# Substitutions in a minibinder against a bacterial DNA methyltransferase

Target, a bacterial DNA methyltransferase: MAADQNTGAPFSPTENRVMDALQSVIDPELGVDIVNLGLIYDVQVDDQQLCVITMTLTTMGCPVSNVLSQQIIEQALATDGVAKCKINLVWEPVWSPSMMTRYAKIALGIHE

Starting binder: PSLEEILERKLEEFKERAKRIPIKEALRELKRELIEIRERLNVPIKMDVMPDKKGNSLVVVALLDENGNYEGGVKIIVEGKVDIDDEYRLQ

In silico complex, binder last:
């Protein structure tokens, strides 16, 4: 799983449901969902149902926008087991095209 | 207290009021309180009410950054469908 290769720890069932919901959020410039683009570095849901989404931006895609951030928050909050959500925008590690899944690379015409 | 703690307290107060008074009145009171916080603290706050897939309603209160991007939010589940539109939204 290219997007999560730095953590090594498996996601909980709730965290997996959040990751699934985030696949509905499409980068409007690239036409690919933010999970397959490798933008989601981590999802943590604690025992008080706080979901923290650690993510970054691409140099290729849309900057964070009102619409994109709203979709992220709404998808996380629509997930059972999530009562509160925060976006933790980070710049390390620097995003690169190698973080995309094979599906995303094919959709964008990128090899390697 | 932090802004998040203030908002969480207001949402808990809303939950308790919704048990005692009609939900539409509780939502109007919550909206008024959020407007007061937004004006006094000069912070962008939004509120929305939307259906969930189990036939209930979600009240979502969100915080935005100075650029208008959403940075976090909190939901409360309200039992039953609440036929609410623009009256109970805080834009």
């Amino acid at each position: 799983m290219a997007a999560d290769q730095n953590t090594g720890a498996p996601f909980s069932p709730t965290e997996n449901r959040v990751m699934d919901a985030l696949q509905s959020v499409i980068d409007p410039e690239l036409g690919v969902d933010i999970v397959n683009l490798g933008l989601i570095y981590d999802v943590q849901v604690d025992d008080q149902q706080l979901c923290v989404i650690t993510m970054t931006l691409t140099t290729m895609g849309c900057p964070v926008s009102n619409v994109l951030s709203q979709q992220i928050i709404e998808q996380a909050l629509a997930t059972d087991g999530v009562a509160k959500c925060k976006i933790n925008l980070v710049w390390e590690p620097v995003w690169s095209p190698s973080m995309m899944t094979r599906y995303a690379k094919i959709a964008l015409g990128i090899h390697e | 207290p932090s802004l998040e703690e203030i908002l969480e307290r207001k949402l808990e107060e809303f939950k308790e009021r919704a048990k005692r008074i009609p939900i539409k009145e509780a939502l109007r009171e919550l909206k008024r309180e959020l407007i007061e916080i937004r004006e006094r603290l000069n912070v962008p706050i939004k509120m929305d009410v939307m259906p969930d897939k189990k036939g209930n309603s979600l009240v979502v209160v969100a915080l935005l950054d100075e650029n208008g991007n959403y940075e976090g939010g909190v939901k409360i589940i309200v039992e039953g469908k609440v036929d609410i539109d623009d009256e109970y939204r805080l834009q």

All structures here are predicted, and every binding outcome is computed from them rather than measured.

## Mutant 1: Lys54 to Glu, Lys75 to Arg

In the starting binder, loop residue Lys54 forms a salt bridge with target Asp80. Lys75, on binder strand 3, hydrogen-bonds to the target backbone at Leu77, Thr79, Val82 and Ala83. On this prediction, the pair would make binding much weaker. No reliable complex emerges. Glutamate may repel target Asp80, or arginine may fit the lysine's site poorly.

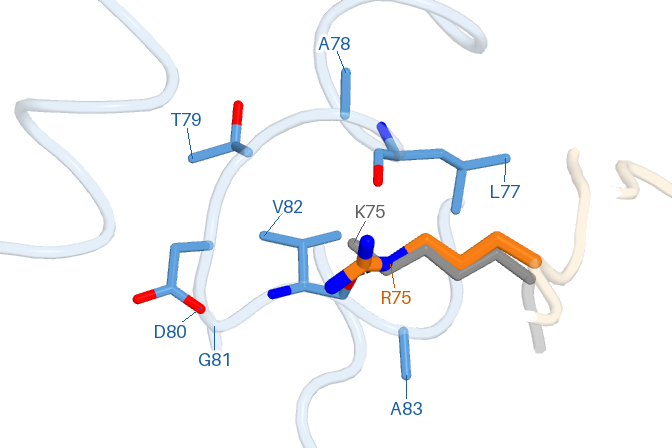
Lys75 to Arg near target Leu77, Thr79, Val82 and Ala83, with the old side chain gray, the new one orange and target residues blue. These views use one predicted model apiece and draw its polar contacts as dashes; a bond that most other predictions lack is treated as absent in the text.

## Mutant 2: Glu8 to Asp

Glu8, on binder helix 1, forms a salt bridge with target Lys84. With aspartate in place, predicted binding is enhanced, and this mutant becomes the current lead. The bridge persists, so the contacts alone do not explain the gain.

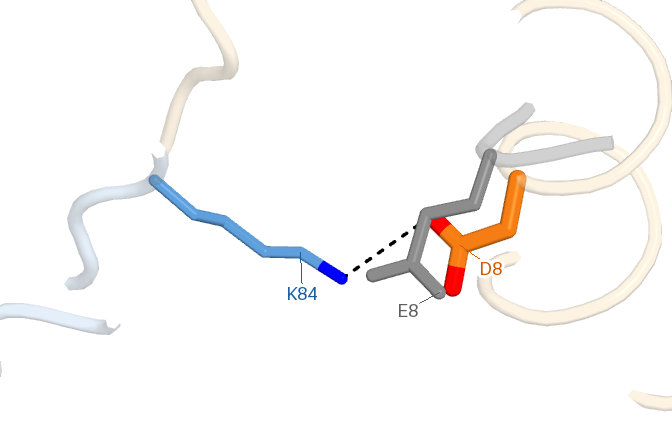
Glu8 to Asp beside target Lys84.

## Mutant 3: Glu71 to Gln, Gly73 to Ala

On binder strand 3, Glu71 and Gly73 pair backbone to backbone with target Ile87 and Cys85, respectively. Applied to the current lead, the substitutions are computed to be roughly binding-neutral and are not kept. Both pairings survive, plausibly because they need no particular side chain.

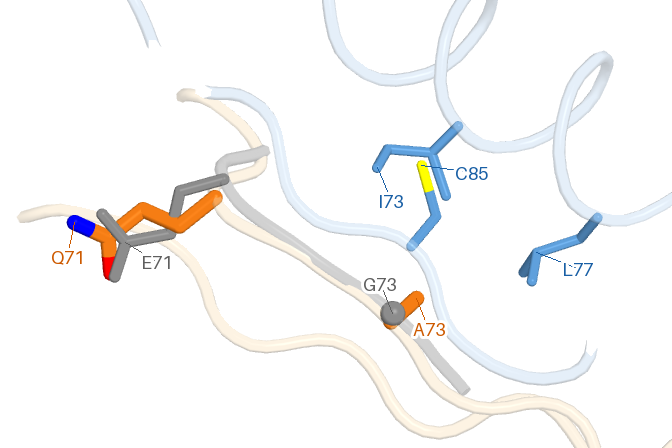
Glu71 to Gln and Gly73 to Ala, with target Ile73, Leu77 and Cys85.

## Mutant 4: Asn69 to Pro

Binder loop residue Asn69 hydrogen-bonds to the backbone of target Val64 and Asn66 and rests against Val64 and Ser65. Predicted affinity with proline: severely compromised. The binder cannot be placed with confidence, possibly because the loop depends on the asparagine amide's hydrogen bonds.

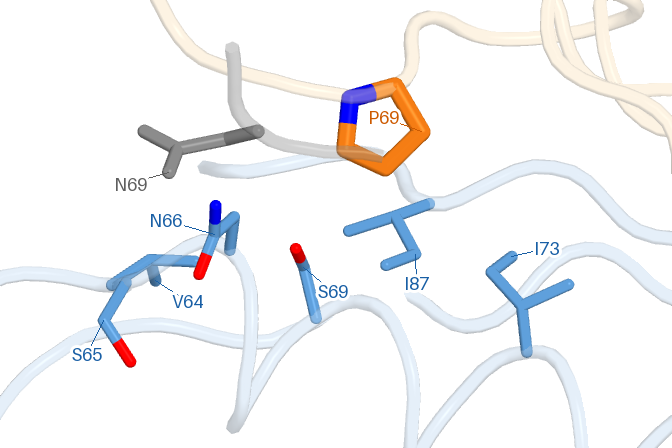
Asn69 to Pro, overlaid on the lead's pose near target Val64, Ser65 and Asn66.

## Mutant 5: Asn69 to Glu, Gly73 to Gln

Binder Asn69 holds the target loop at Val64 to Asn66, while binder Gly73 pairs with target Cys85. As modelled, these substitutions would make binding far weaker. No dependable pose remains. Either a new charge in the loop or added bulk on the strand could be responsible.

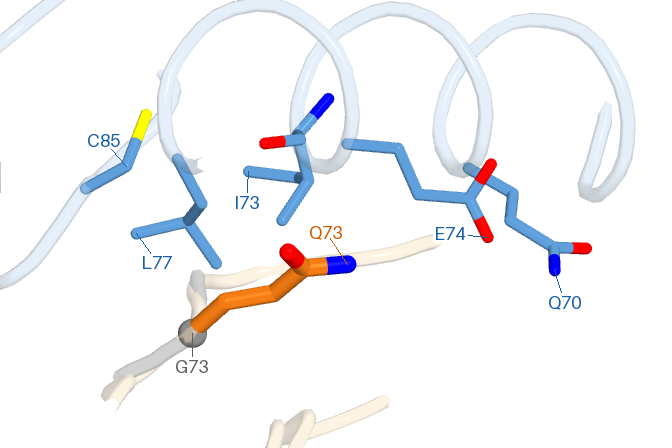
Gly73 to Gln, overlaid on the lead's pose near target Ile73, Leu77 and Cys85.

## Mutant 6: Met50 to Leu, Tyr70 to Leu, Glu71 to Arg

Met50, on binder strand 1, touches target Glu74. Binder Tyr70 lies against target Ser69 and Gln70, and binder Glu71 pairs with target Ile87. With all three applied, binding is expected to be sharply reduced. Placement becomes uncertain. Losing the broad aromatic ring is one possible cause among the three changes.

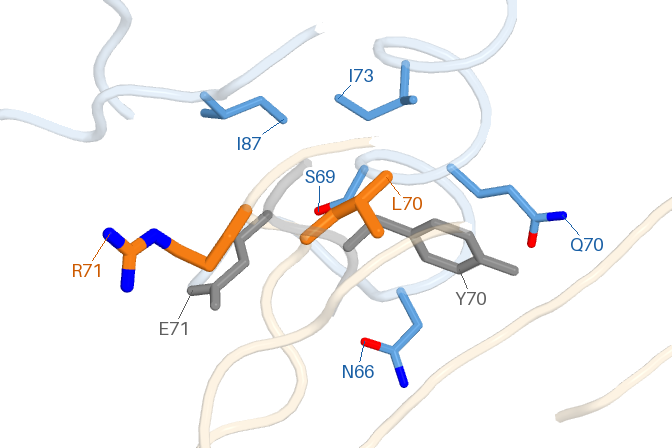
Tyr70 to Leu and Glu71 to Arg, with target Ser69, Gln70 and Ile87.

## Mutant 7: Asn69 to Glu

Binder Asn69, which bonds to the backbone of target Val64 and Asn66, now becomes glutamate alone. Applied to the current lead, this strongly disfavors predicted binding. No credible complex forms, so this substitution could suffice to explain mutant 5. Like proline, glutamate lacks a side-chain hydrogen-bond donor, which the target backbone may need.

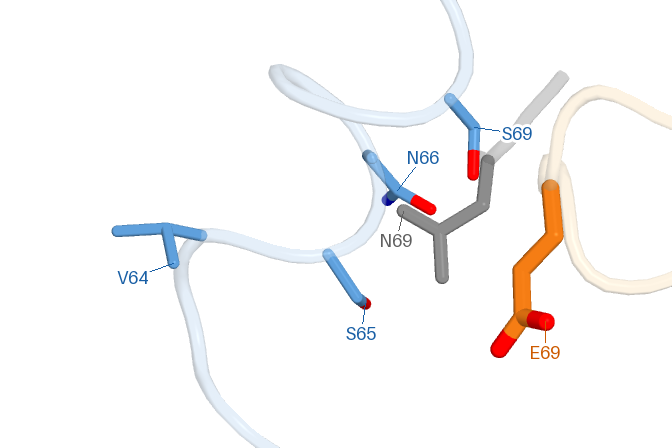
Asn69 to Glu near target Val64, Ser65 and Asn66.

## Mutant 8: Val60 to Asn

Val60, on binder strand 2, sits against target Leu77. Computed affinity with asparagine: greatly compromised. The model finds no convincing arrangement. A polar amide probably pays to shed water beside leucine and gains no hydrogen bond in return.

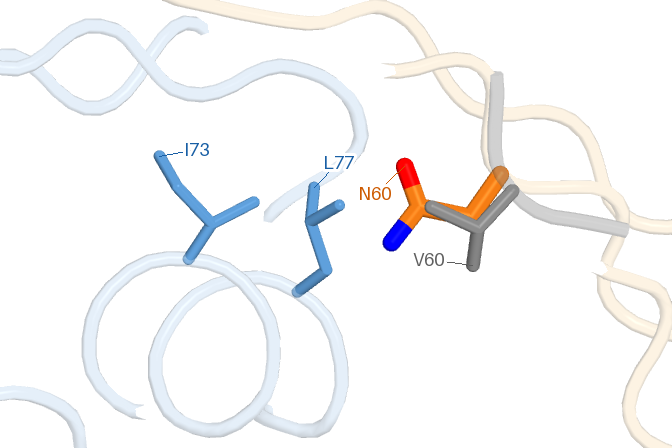
Val60 to Asn, overlaid on the lead's pose near target Ile73 and Leu77.

## Mutant 9: Lys54 to Arg

Binder Lys54 pairs its charge with target Asp80. On this prediction, arginine would leave binding about the same, and it is not adopted. The salt bridge remains, suggesting that either positive side chain serves.

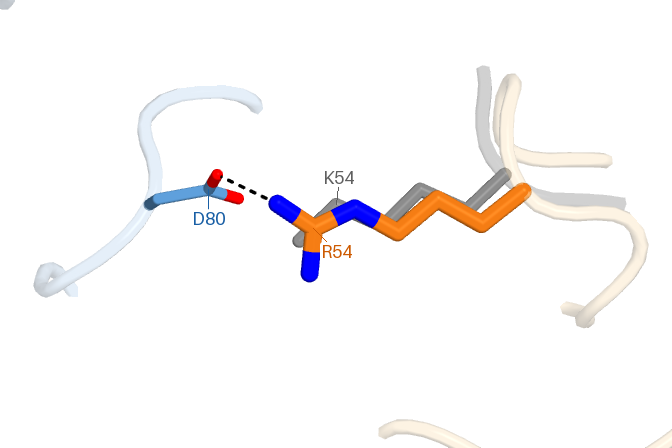
Lys54 to Arg beside target Asp80.

## Mutant 10: Glu71 to Leu, Gly73 to Gln

Binder Glu71 and Gly73 bond to the target strand at Ile87 and Cys85. With both replaced, modelled binding is greatly reduced. No trustworthy pose results. Position 73 tolerates alanine, but glutamine may crowd the nearby target helix, although it is never tested alone.

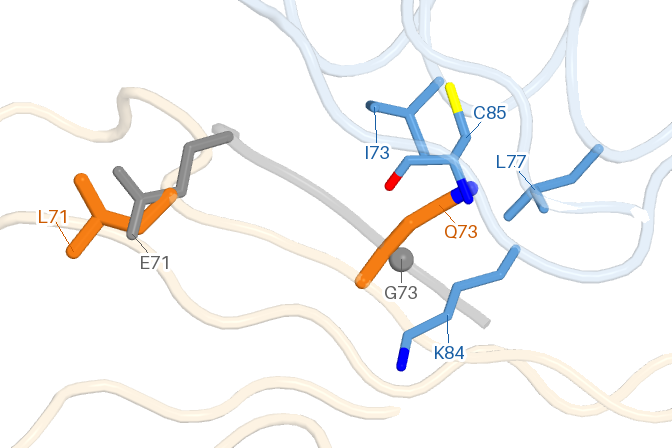
Glu71 to Leu and Gly73 to Gln, overlaid on the lead's pose near target Ile73, Leu77 and Cys85.

## Mutant 11: Met50 to Val, Leu64 to Ile, Asn69 to Glu

Binder Met50 touches target Glu74, binder Leu64 on strand 2 has no lasting partner, and binder Asn69 grips the target loop. Together, the substitutions strongly disfavor binding in the model. The complex is again poorly defined. Glu69 does this by itself, so little is learned about its companions.

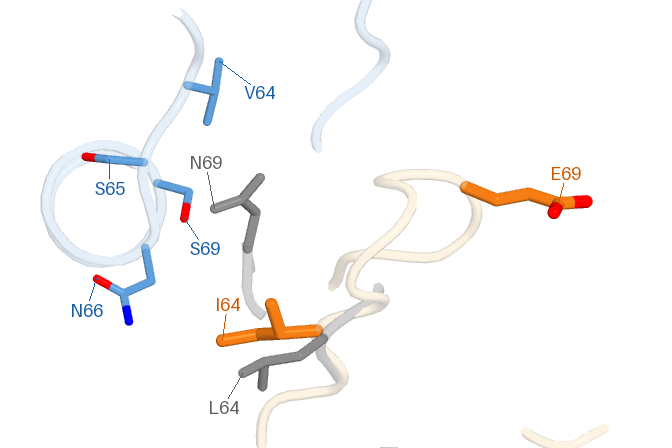
Leu64 to Ile and Asn69 to Glu, overlaid on the lead's pose near target Val64, Ser65 and Asn66.

## Mutant 12: Val74 to Pro

Val74, on binder strand 3, leans on target Lys84. Expected affinity with proline: compromised. Proline keeps that contact, and binder Leu58 and Tyr70 gain others. However, binder Lys54 loses its salt bridge, and binder Asn69 lets go of target Ser65 and Asn66. Proline may distort the strand and shift the interface.

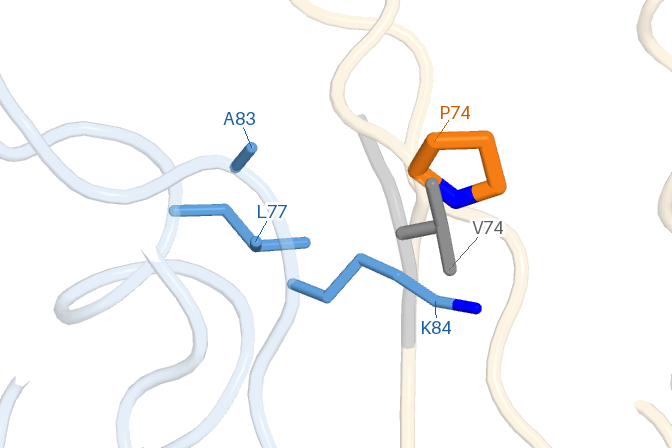
Val74 to Pro near target Leu77, Ala83 and Lys84.

## Mutant 13: Glu25 to Lys, Met50 to Lys

Glu25, on binder helix 2, makes no consistent target contact, while binder Met50 touches target Glu74. On this prediction, the two lysines would make binding stronger, and both join Asp8 in the current lead.

Binder Lys50 forms a salt bridge with target Glu74, which no longer sits close to the like charge of binder Asp48. Better charge matching plausibly outweighs the loss of binder Lys54's bridge and Val60's packing. Lys25 has no regular partner, but a contribution from it cannot be excluded.

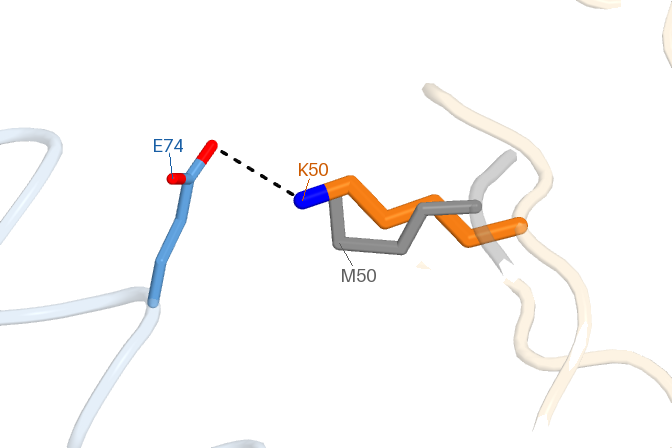
Met50 to Lys beside target Glu74.

## Mutant 14: Lys24 to Asn, Val60 to Phe

Lys24, on binder helix 2, has no stable target contact, and binder Val60 now only grazes target Leu77. With both substitutions applied, predicted binding is roughly maintained, and neither is kept. Phe60 packs against target Leu77, but binder Lys50 loses its bridge and binder Lys75 its packing with target Ala83, perhaps cancelling the gain.

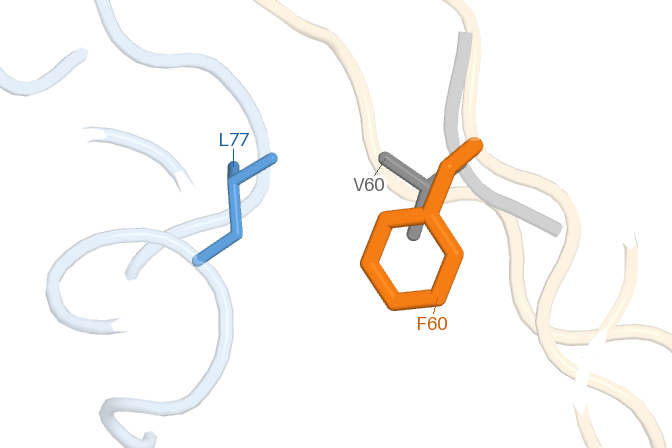
Val60 to Phe beside target Leu77.

## Mutant 15: Val60 to Phe, Ala62 to Phe, Ile77 to Pro

Binder Val60 lightly brushes target Leu77, while binder Ala62 (strand 2) and Ile77 (strand 3) lack persistent target contacts. Applied to the current lead, the trio favors predicted binding and is carried forward.

Phe60 meets target Leu77 and Phe62 meets target Ile73, while binder Lys50 keeps its bridge this time. Covering these hydrophobic residues, a helical turn apart, is a likely benefit. Binder Pro77 gains no contact, though it could act indirectly.

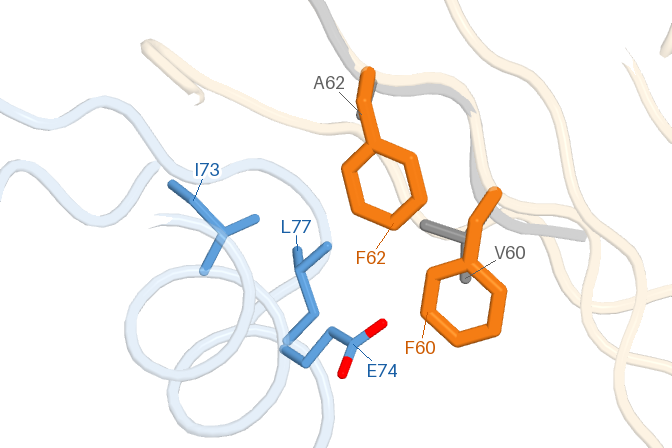
Val60 to Phe and Ala62 to Phe, with target Ile73, Glu74 and Leu77.

## Mutant 16: Asn69 to Met, Lys75 to Tyr

Binder Asn69 hydrogen-bonds to the backbone of target Asn66, as binder Lys75 does to target Leu77 and Val82. Predicted affinity for the pair: severely compromised. Met69 touches target Val64 and Leu89, and Tyr75 retains the backbone pairing with target Ala83, but the side-chain hydrogen bonds vanish. Packing apparently cannot replace them. Binder Asp48 also nears target Glu74 again.

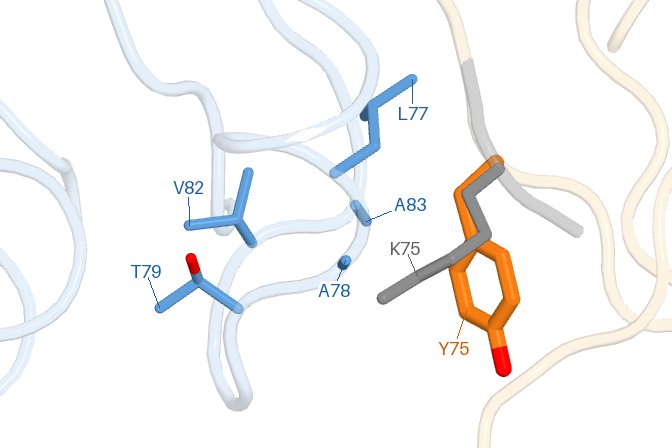
Lys75 to Tyr near target Leu77, Val82 and Ala83.

## Mutant 17: Phe62 to Tyr, Tyr70 to Phe

Binder Phe62 covers target Ile73, and binder Tyr70 lies along target Ser69 and Gln70. As computed, the exchange would make binding little different, so the current lead stands. The contacts persist, suggesting that the rings matter more than a hydroxyl.

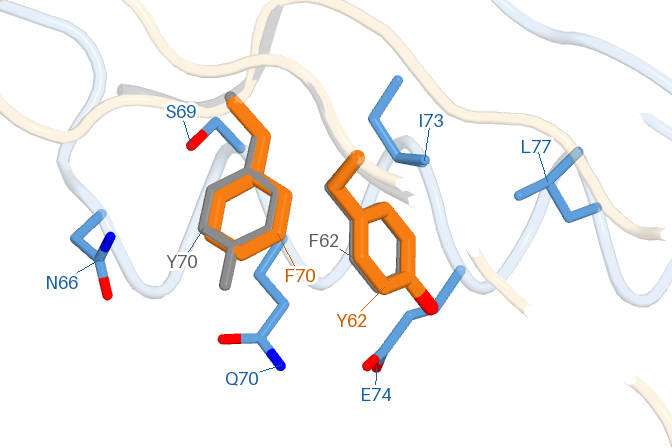
Phe62 to Tyr and Tyr70 to Phe, with target Ser69, Gln70 and Ile73.

## Mutant 18: Glu12 to Asp

Glu12, on binder helix 1, has no sustained contact with the target. With aspartate applied, binding is expected to be maintained, and the substitution is not kept. Asp12 also finds no partner, which probably explains the indifference.

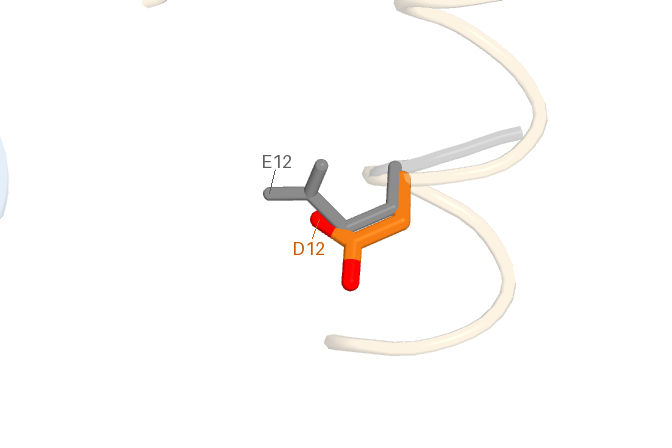
Glu12 to Asp, with no target residue near enough to draw.

## The final design

Mutant 15 is the best overall, with predicted binding far better than the start. It carries Glu8 to Asp, Glu25 to Lys, Met50 to Lys, Val60 to Phe, Ala62 to Phe and Ile77 to Pro.

Final binder: PSLEEILDRKLEEFKERAKRIPIKKALRELKRELIEIRERLNVPIKMDVKPDKKGNSLVFVFLLDENGNYEGGVKIPVEGKVDIDDEYRLQ

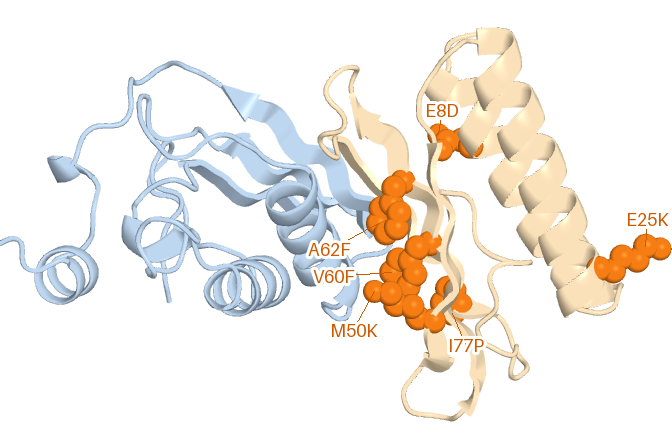
The final complex, with the target pale blue, the binder pale orange and side chains that differ from the start as orange spheres.

## What this target wants

The predictions favor a binder strand whose positions 71, 73 and 75 pair with the backbone of target Ile87, Cys85 and Ala83. Binder position 73 is best kept small, with Asn69 and Lys75 supplying side-chain hydrogen bonds at either end.

Against the target helix, they favor a hydrophobic residue at binder position 60 and aromatic rings at 62 and 70. The favored charges are complementary: binder Lys50 faces target Glu74, binder Asp8 faces target Lys84, and binder Glu4 reaches target Lys84 and Lys86.

They disfavor proline or glutamate at binder position 69, asparagine at 60 and proline at 74. Glutamine at 73, leucine at 70 and replacements of Lys75 also look risky, though that evidence comes only from combined substitutions.